Nanobody mutations against a Haladaptatus ketosteroid isomerase

The target, ketosteroid isomerase from an unclassified Haladaptatus (possibly one domain of it): MDSEVVVRAYYDAIDAHDYETFAGLFAPDVVHYRPDRTIEGRDTLVSFMRDDRPNKETSHELSRIAENGGTTVAEGRLLDADGDVLFAFEDDFSLTDGQITEIRTRTR

The starting nanobody, numbered sequentially rather than by an antibody scheme: EVQLQESGGGLVQAGGSLRLSCAASGSISGIAIMGWYRQAPGKQREVVAVITIRLKTYYVDSVKGRFTISRDNAKNTVYLQMNSLKPEDTAVYYCNVISGGRGGFNEWGKGTLVTVSS

Here is the predicted structure of the unmutated complex.
Amino acid sequence: MDSEVVVRAYYDAIDAHDYETFAGLFAPDVVHYRPDRTIEGRDTLVSFMRDDRPNKETSHELSRIAENGGTTVAEGRLLDADGDVLFAFEDDFSLTDGQITEIRTRTR
Amino acid sequence: EVQLQESGGGLVQAGGSLRLSCAASGSISGIAIMGWYRQAPGKQREVVAVITIRLKTYYVDSVKGRFTISRDNAKNTVYLQMNSLKPEDTAVYYCNVISGGRGGFNEWGKGTLVTVSS
Repeated sequence: MDSEVVVRAYYDAIDAHDYETFAGLFAPDVVHYRPDRTIEGRDTLVSFMRDDRPNKETSHELSRIAENGGTTVAEGRLLDADGDVLFAFEDDFSLTDGQITEIRTRTR
Repeated sequence: EVQLQESGGGLVQAGGSLRLSCAASGSISGIAIMGWYRQAPGKQREVVAVITIRLKTYYVDSVKGRFTISRDNAKNTVYLQMNSLKPEDTAVYYCNVISGGRGGFNEWGKGTLVTVSS
């Protein structure tokens, strides 16, 4: 399975505020482990990204997507509306049947 | 329940073209993601192209520039225009449709065979 398509769609959907597509990328029981919290369930994750995240006028600049032992790792930088770097990140994605089941996010 | 019907497969010579169609029917309330996948003998099923409800498209590198995915949201139908076909494009092509909300679905078609002869 080529997971790069799903991972690119994930960031594109966030940046475009396309929450219908965003929701379609996840298994119902997806878990997102973030440095500050753990988000459980597709509906909760979608609501968080749509309504609750601190800054919605951001974009993801990807530097690398690679397969590593059954997961897909994406590295990049989060930019604000002015193009300034907010932070660098690494996301580990686990997929089943083309849908995301787990995301682990680390920031630097 | 959602039902999928692929059509448009067949035998074609290298360099030729085919257009695949996949119509979704049943109780449908918006399809977030539609796609085409293929499985060649002895290989795993692989993505060919994906299109979102906002018409954003994604392609595997081996078909980029040759294949075009499109969708008609009024008909709940996804298309794959396949040009400049090569023998290595020979596979069973499956459509896939996904709705992600509560009561959502992830459904696969039964597949349509595409054979590209040299």

The site is largely helical and rich in acidic residues. The nanobody's CDR2 lies along the target's Val5, Arg8, Ala9 and Asp12 and reaches a loop at Asp18. CDR1 covers a second helical stretch, Glu20 to Leu25, while CDR3 meets Gly24 and Arg42.

All structures and outcomes here come from comparing computed models, and none is measured. Each mutant is judged against the parent sequence, meaning the best design so far. Mutations are always in the nanobody.

1. Tyr58 to Pro and Gly101 to Asn. Tyr58 in CDR2 lies against the target's Val5, Arg8, Ala9 and Asp12, hydrogen bonding to the last, while Gly101 in CDR3 grazes Arg42. The mutant comes out far behind in the prediction, with no reliable placement on the target. Proline can replace neither the ring's broad surface nor its hydroxyl, which is the likelier problem, though Asn101 may contribute.

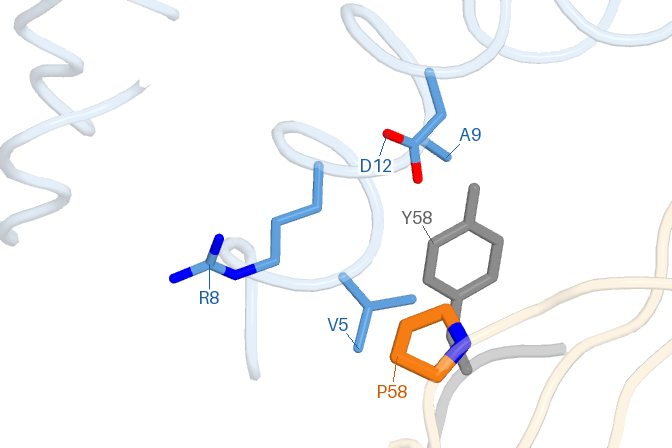
Tyr58 to Pro, overlaid on the parent's pose near Val5, Arg8, Ala9 and Asp12, with the old side chain gray, the new one orange and target residues blue. These views use one predicted model apiece and draw its polar contacts as dashes; only those that persist from model to model count as bonds in the text.

2. Ile53 to Lys and Ile98 to Asn. Ile53 in CDR2 rests on the target's Glu20, and Ile98 in CDR3 on Gly24. This pair comes out ahead in the prediction and becomes the parent sequence. Lys53 forms a salt bridge with Glu20, and Asn98 hydrogen bonds to the Gly24 backbone, although Gly100 loses its backbone bond to Arg42. Both mutations give a polar target group a polar partner, so either could explain the gain.

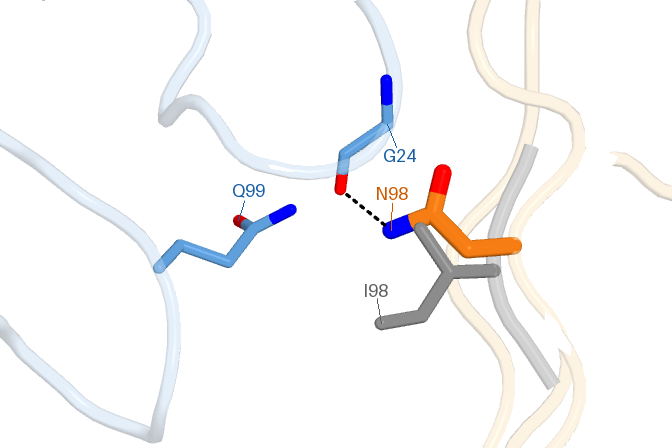
Ile98 to Asn, with the target's Gly24 and Gln99.

3. Ile33 to Val and Arg54 to Gly. Ile33 in CDR1 covers the target's Thr21, Gly24 and Leu25. Arg54 in CDR2 pairs with Asp18 and hydrogen bonds to the backbone of Ala16 and His17. The prediction puts the mutant far behind. Val33 misses Leu25 and Gly54 holds nothing steadily, and new framework contacts with the target's Asp97 and Gly98 do not compensate. Losing arginine's hold on the loop is probably the larger cost, but it is not tested alone.

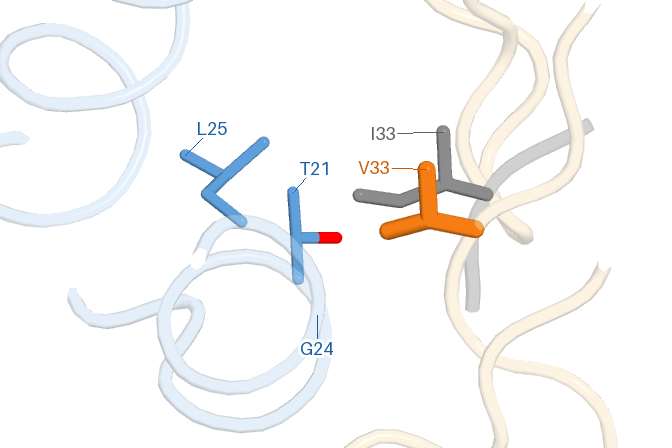
Ile33 to Val beside the target's Thr21, Gly24 and Leu25.

4. Lys56 to Asn and Ser99 to Gly. Lys56 in CDR2 has a salt bridge to the target's Asp12, and Ser99 in CDR3 only brushes Glu20. The result is about level in the prediction, so the parent stays. Asn56 has no lasting contact, and Gly99 skims Gly24. The nanobody's Asn98 trades its Gly24 bond for one to the target's Gln99, which Asn106 now also touches. The salt bridge may be dispensable, or these gains may offset it.

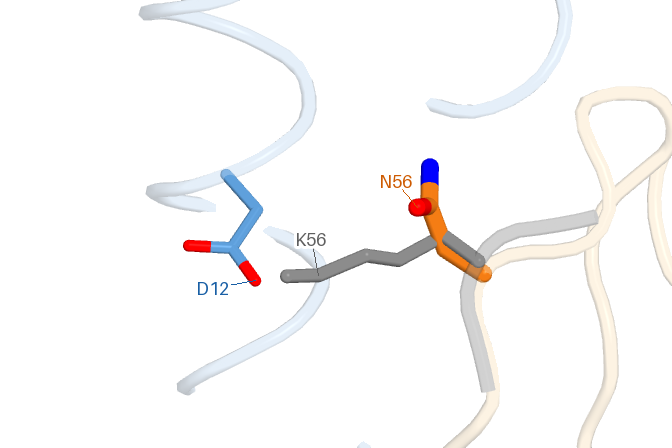
Lys56 to Asn, with the target's Asp12.

5. Ala32 to Leu. This small CDR1 residue sits against the target's Glu20. The mutant falls far behind in the prediction, and no convincing complex forms. There is probably too little room here for a long, branched side chain.

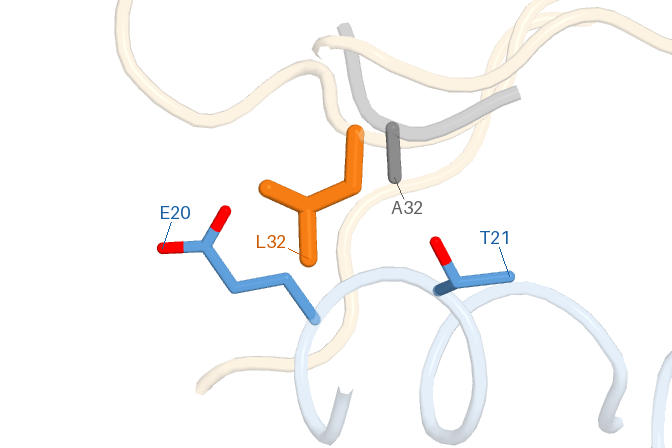
Ala32 to Leu next to the target's Glu20 and Thr21.

6. Asn106 to Arg. Asn106 in CDR3 makes only glancing contact with the target's Gln99. Arginine comes out ahead in the prediction and joins the parent sequence. It lies along Gln99 and hydrogen bonds to the backbone of Asp97. The framework's Arg45 gains a salt bridge to Asp97, and Asn98 switches its hydrogen bond from Gly24 to Gln99. The longer side chain seems to reach a loop that asparagine cannot.

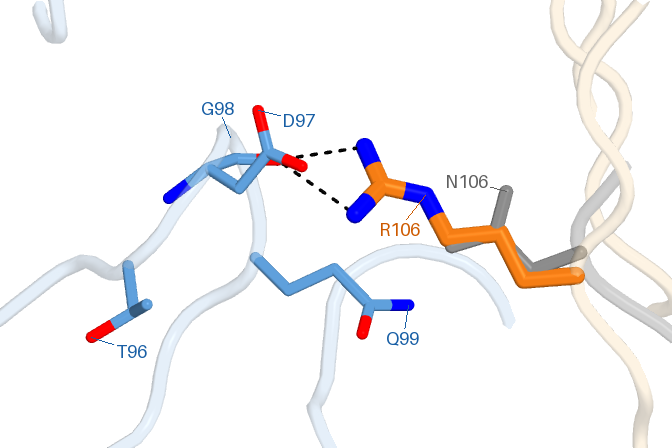
Asn106 to Arg, with target residues Thr96 to Gln99.

7. Ile31 to Glu and Gly100 to Arg. Both residues lightly touch the target's Glu20, and Gly100 also Ala23. In the prediction this mutant lands far behind, without a dependable pose. Glu31 could be repelled by the acidic surface, and Arg100 could crowd the helix, but the two effects cannot be separated.

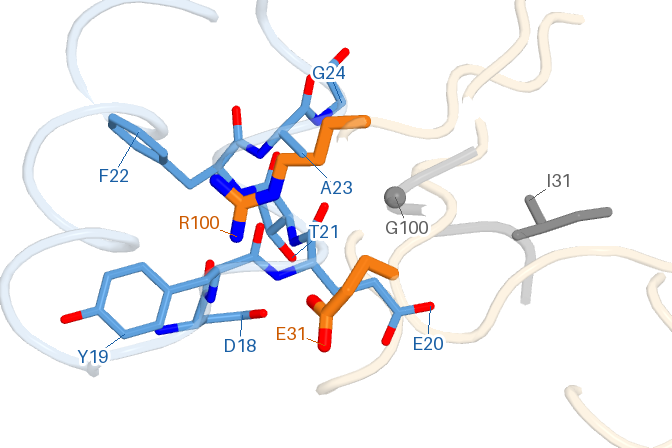
Ile31 to Glu and Gly100 to Arg, overlaid on the parent's pose along target residues Asp18 to Gly24.

8. Ala32 to Pro and Ile33 to Val. Ala32 meets the target's Glu20, and Ile33 meets Thr21, Gly24 and Leu25. Together the mutations come out ahead in the prediction, and both are carried forward. Each keeps its contacts. Elsewhere, backbone hydrogen bonds appear from Val47 to the target's Asp2 and from Gly100 to Arg42, and Lys56 pairs with Asp12, while Arg54 loses its bond to His17. A stiffer, compact CDR1 may seat the whole nanobody better. Valine's tolerance here also points toward Gly54 as the trouble in mutant 3.

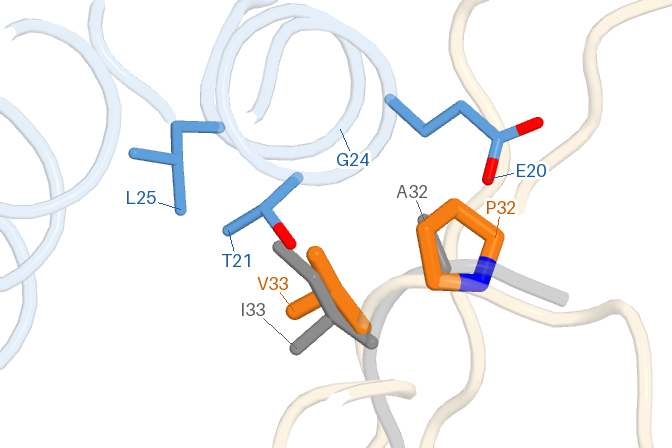
Ala32 to Pro and Ile33 to Val against the target's Glu20, Thr21, Gly24 and Leu25.

9. Val33 to Ala and Gly100 to Arg. Val33 covers the target's Thr21, Gly24 and Leu25, and the Gly100 backbone bonds to Arg42. The mutant ends up far behind in the prediction and cannot be placed with confidence. Alanine may underfill the patch, while arginine brings bulk and like charge near Arg42. Arg100 has now featured in two such setbacks, though never alone.

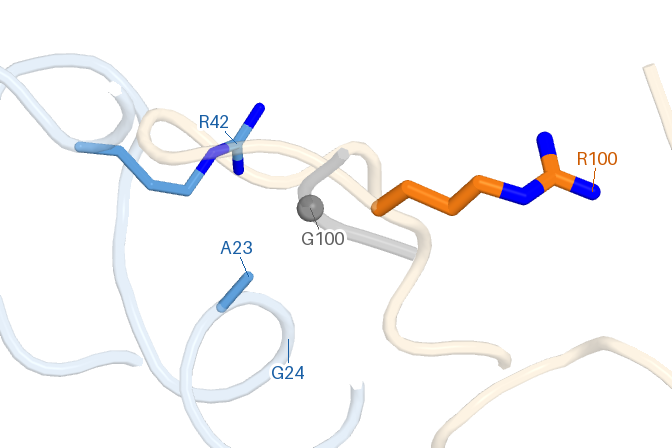
Gly100 to Arg, overlaid on the parent's pose near the target's Ala23, Gly24 and Arg42.

10. Thr52 to Ile and Gly100 to Ser. Thr52 in CDR2 contacts the target's Thr21, and Gly100 bonds to Arg42. Again the prediction leaves the mutant far behind, with its position uncertain. Even serine may be too much at 100, or isoleucine may crowd Thr21.

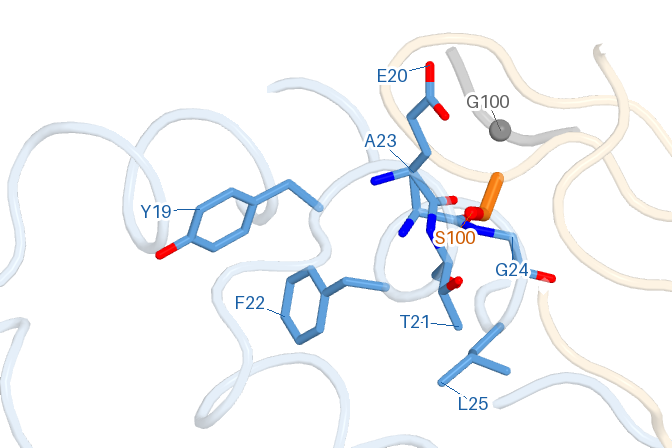
Gly100 to Ser, overlaid on the parent's pose along target residues Tyr19 to Leu25.

11. Lys56 to Arg. The lysine leans on the target's Asp12 and forms a salt bridge with it. The swap comes out roughly even in the prediction and is not kept. Arginine preserves the bridge, although the bond from Gly100 to Arg42 disappears. Either positive side chain appears to serve.

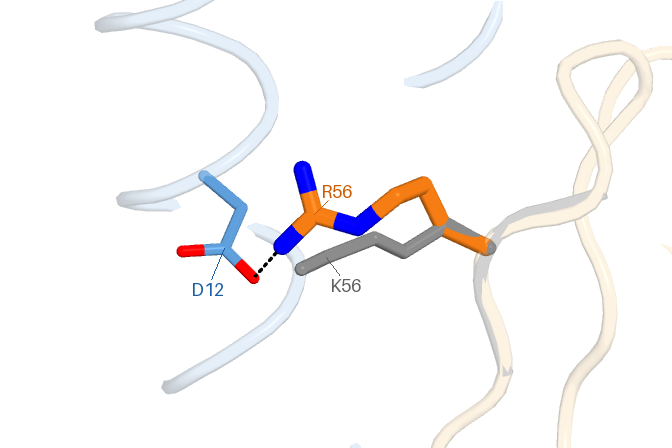
Lys56 to Arg facing the target's Asp12.

12. Arg106 to Ser. In the parent, Arg106 lies along the target's Gln99 and hydrogen bonds to it and to the Asp97 backbone. Serine comes out far behind in the prediction. It scarcely reaches Gln99 and makes neither bond, supporting the idea that this position needs length.

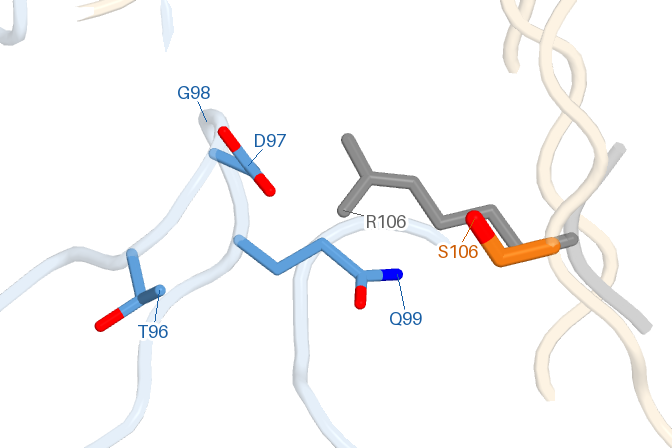
Arg106 to Ser, with target residues Thr96 to Gln99.

13. Val33 to Arg. The valine sits over the target's Thr21, Gly24 and Leu25. This change drops the mutant far behind in the prediction, and no trustworthy pose emerges. A large charged group probably cannot fit this snug, mostly nonpolar patch, however acidic the surroundings.

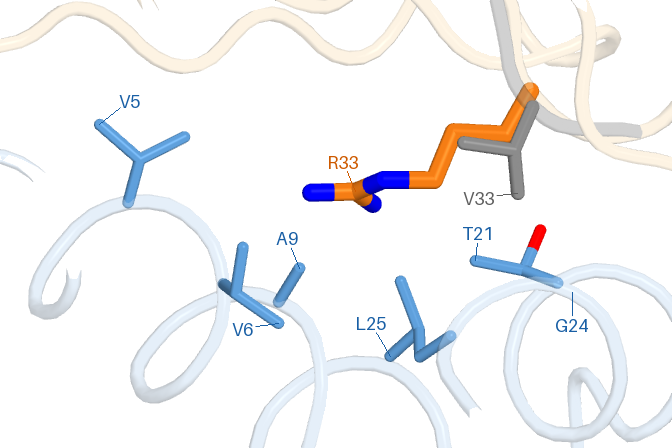
Val33 to Arg, overlaid on the parent's pose among the target's Val5, Val6, Ala9, Thr21, Gly24 and Leu25.

14. Lys56 to Leu and Ser99 to Pro. Lys56 pairs with the target's Asp12, while Ser99 has no steady partner. The pair finishes far behind in the prediction, with no settled binding mode. Mutant 4 gave up the same salt bridge at no net cost, so proline distorting CDR3, or leucine sitting beside an acid, is a likelier explanation.

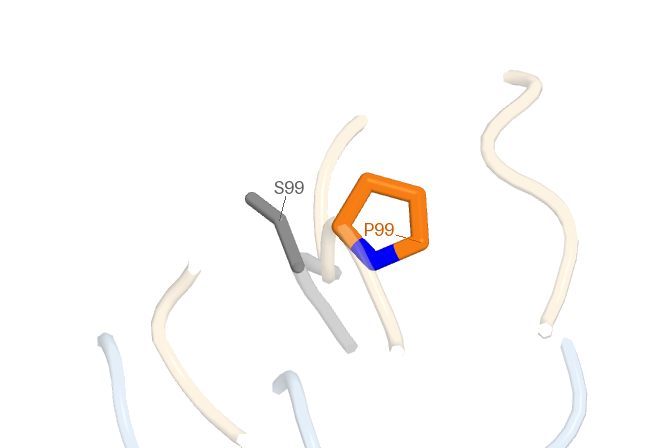
Ser99 to Pro, with no target residue near enough to draw.

15. Gly100 to Asn. The glycine's backbone hydrogen bonds to the target's Arg42. With this single mutation, the design comes out far behind in the prediction. Asn100 rests on Glu20 instead, Val33 loses Leu25, and Arg106 loses its bond to Gln99. Every mutant replacing Gly100 has fared badly, suggesting that the loop needs glycine's small size or backbone freedom.

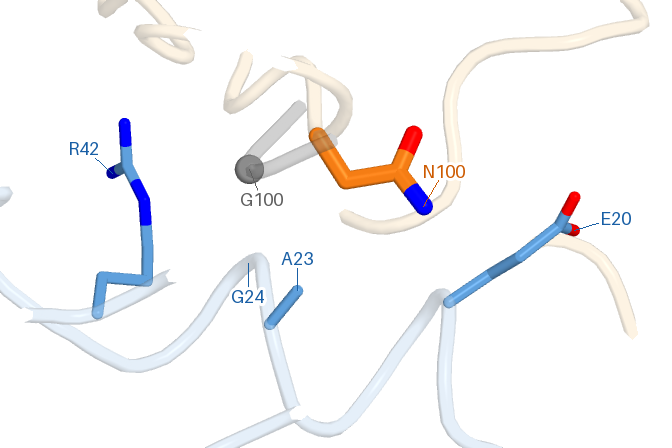
Gly100 to Asn among the target's Glu20, Ala23, Gly24 and Arg42.

16. Val50 to Phe. Val50 in CDR2 touches the target's Val5. Phenylalanine comes out behind in the prediction. The ring adds contacts with Val6 and Ala9, but Val33 loses Leu25, and Val47 loses both Asp2 and Val5. The extra bulk seems to prop the surfaces apart.

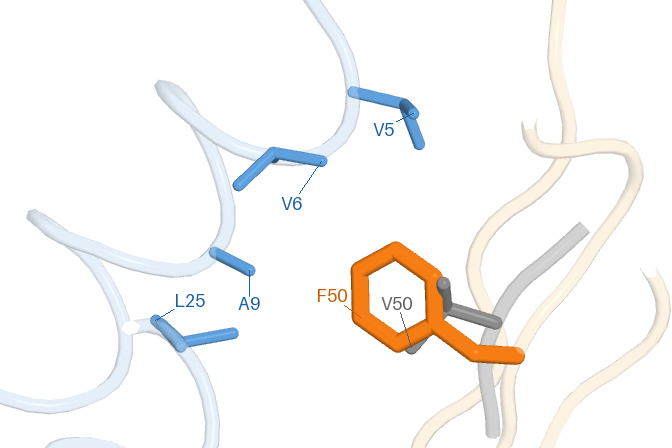
Val50 to Phe near the target's Val5, Val6, Ala9 and Leu25.

17. Pro32 to Ala and Arg106 to Asn. Pro32 rests on the target's Glu20, and Arg106 bonds to Asp97 and Gln99. Restoring these starting residues puts the mutant far behind in the prediction. Ala32 still meets Glu20 and Asn106 still bonds to Gln99, but the Asp97 backbone bond goes, as do Val33's contact with Leu25 and Val47's bond to Asp2. Asn98 returns its bond to Gly24, and Arg102 now touches Asp43. Shorter reach at 106 probably matters, and losing proline may add to it.

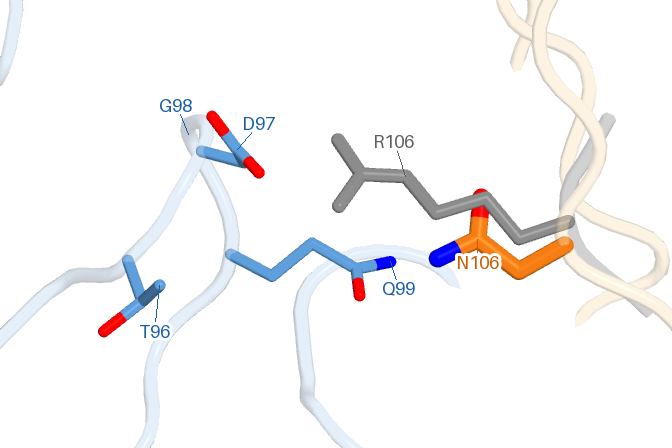
Arg106 to Asn, with target residues Thr96 to Gln99.

The best design overall is mutant 8, carrying Pro32, Val33, Lys53, Asn98 and Arg106. It comes out far ahead of the start in the prediction, with a confidently modelled interface.

Its sequence: EVQLQESGGGLVQAGGSLRLSCAASGSISGIPVMGWYRQAPGKQREVVAVITKRLKTYYVDSVKGRFTISRDNAKNTVYLQMNSLKPEDTAVYYCNVNSGGRGGFREWGKGTLVTVSS

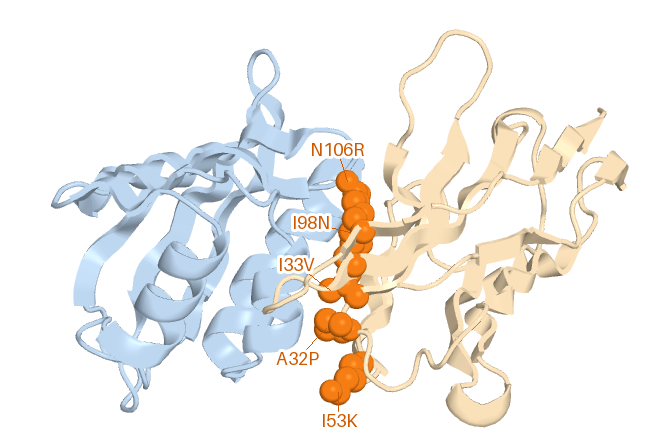
The final complex, with the target pale blue, the nanobody pale orange and side chains that differ from the start as orange spheres.

The predictions favor a compact center surrounded by long polar side chains. In the center, that means valine or isoleucine at nanobody position 33 over the target's Thr21, Gly24 and Leu25, proline or alanine at 32 against Glu20, and valine at 50 against Val5. Gly100 should stay, with its backbone near Arg42.

Around that center, the clearest preference is for Arg106 reaching the target's Asp97 and Gln99. The favored design also has Lys53 at Glu20, Arg54 at Asp18, Asn98 at Gly24 and Gln99, and Tyr58 along the helix from Arg8 to Asp12, although none of these is tested alone. Position 56 is more forgiving, accepting lysine, arginine or, alongside Gly99, asparagine.

The models argue against bulky residues at 32, 33 and 50, a side chain at 100, and a short one at 106. Positive charge appears to suit this acidic target where it can reach an exposed carboxylate or backbone oxygen, but not in the tightly packed center.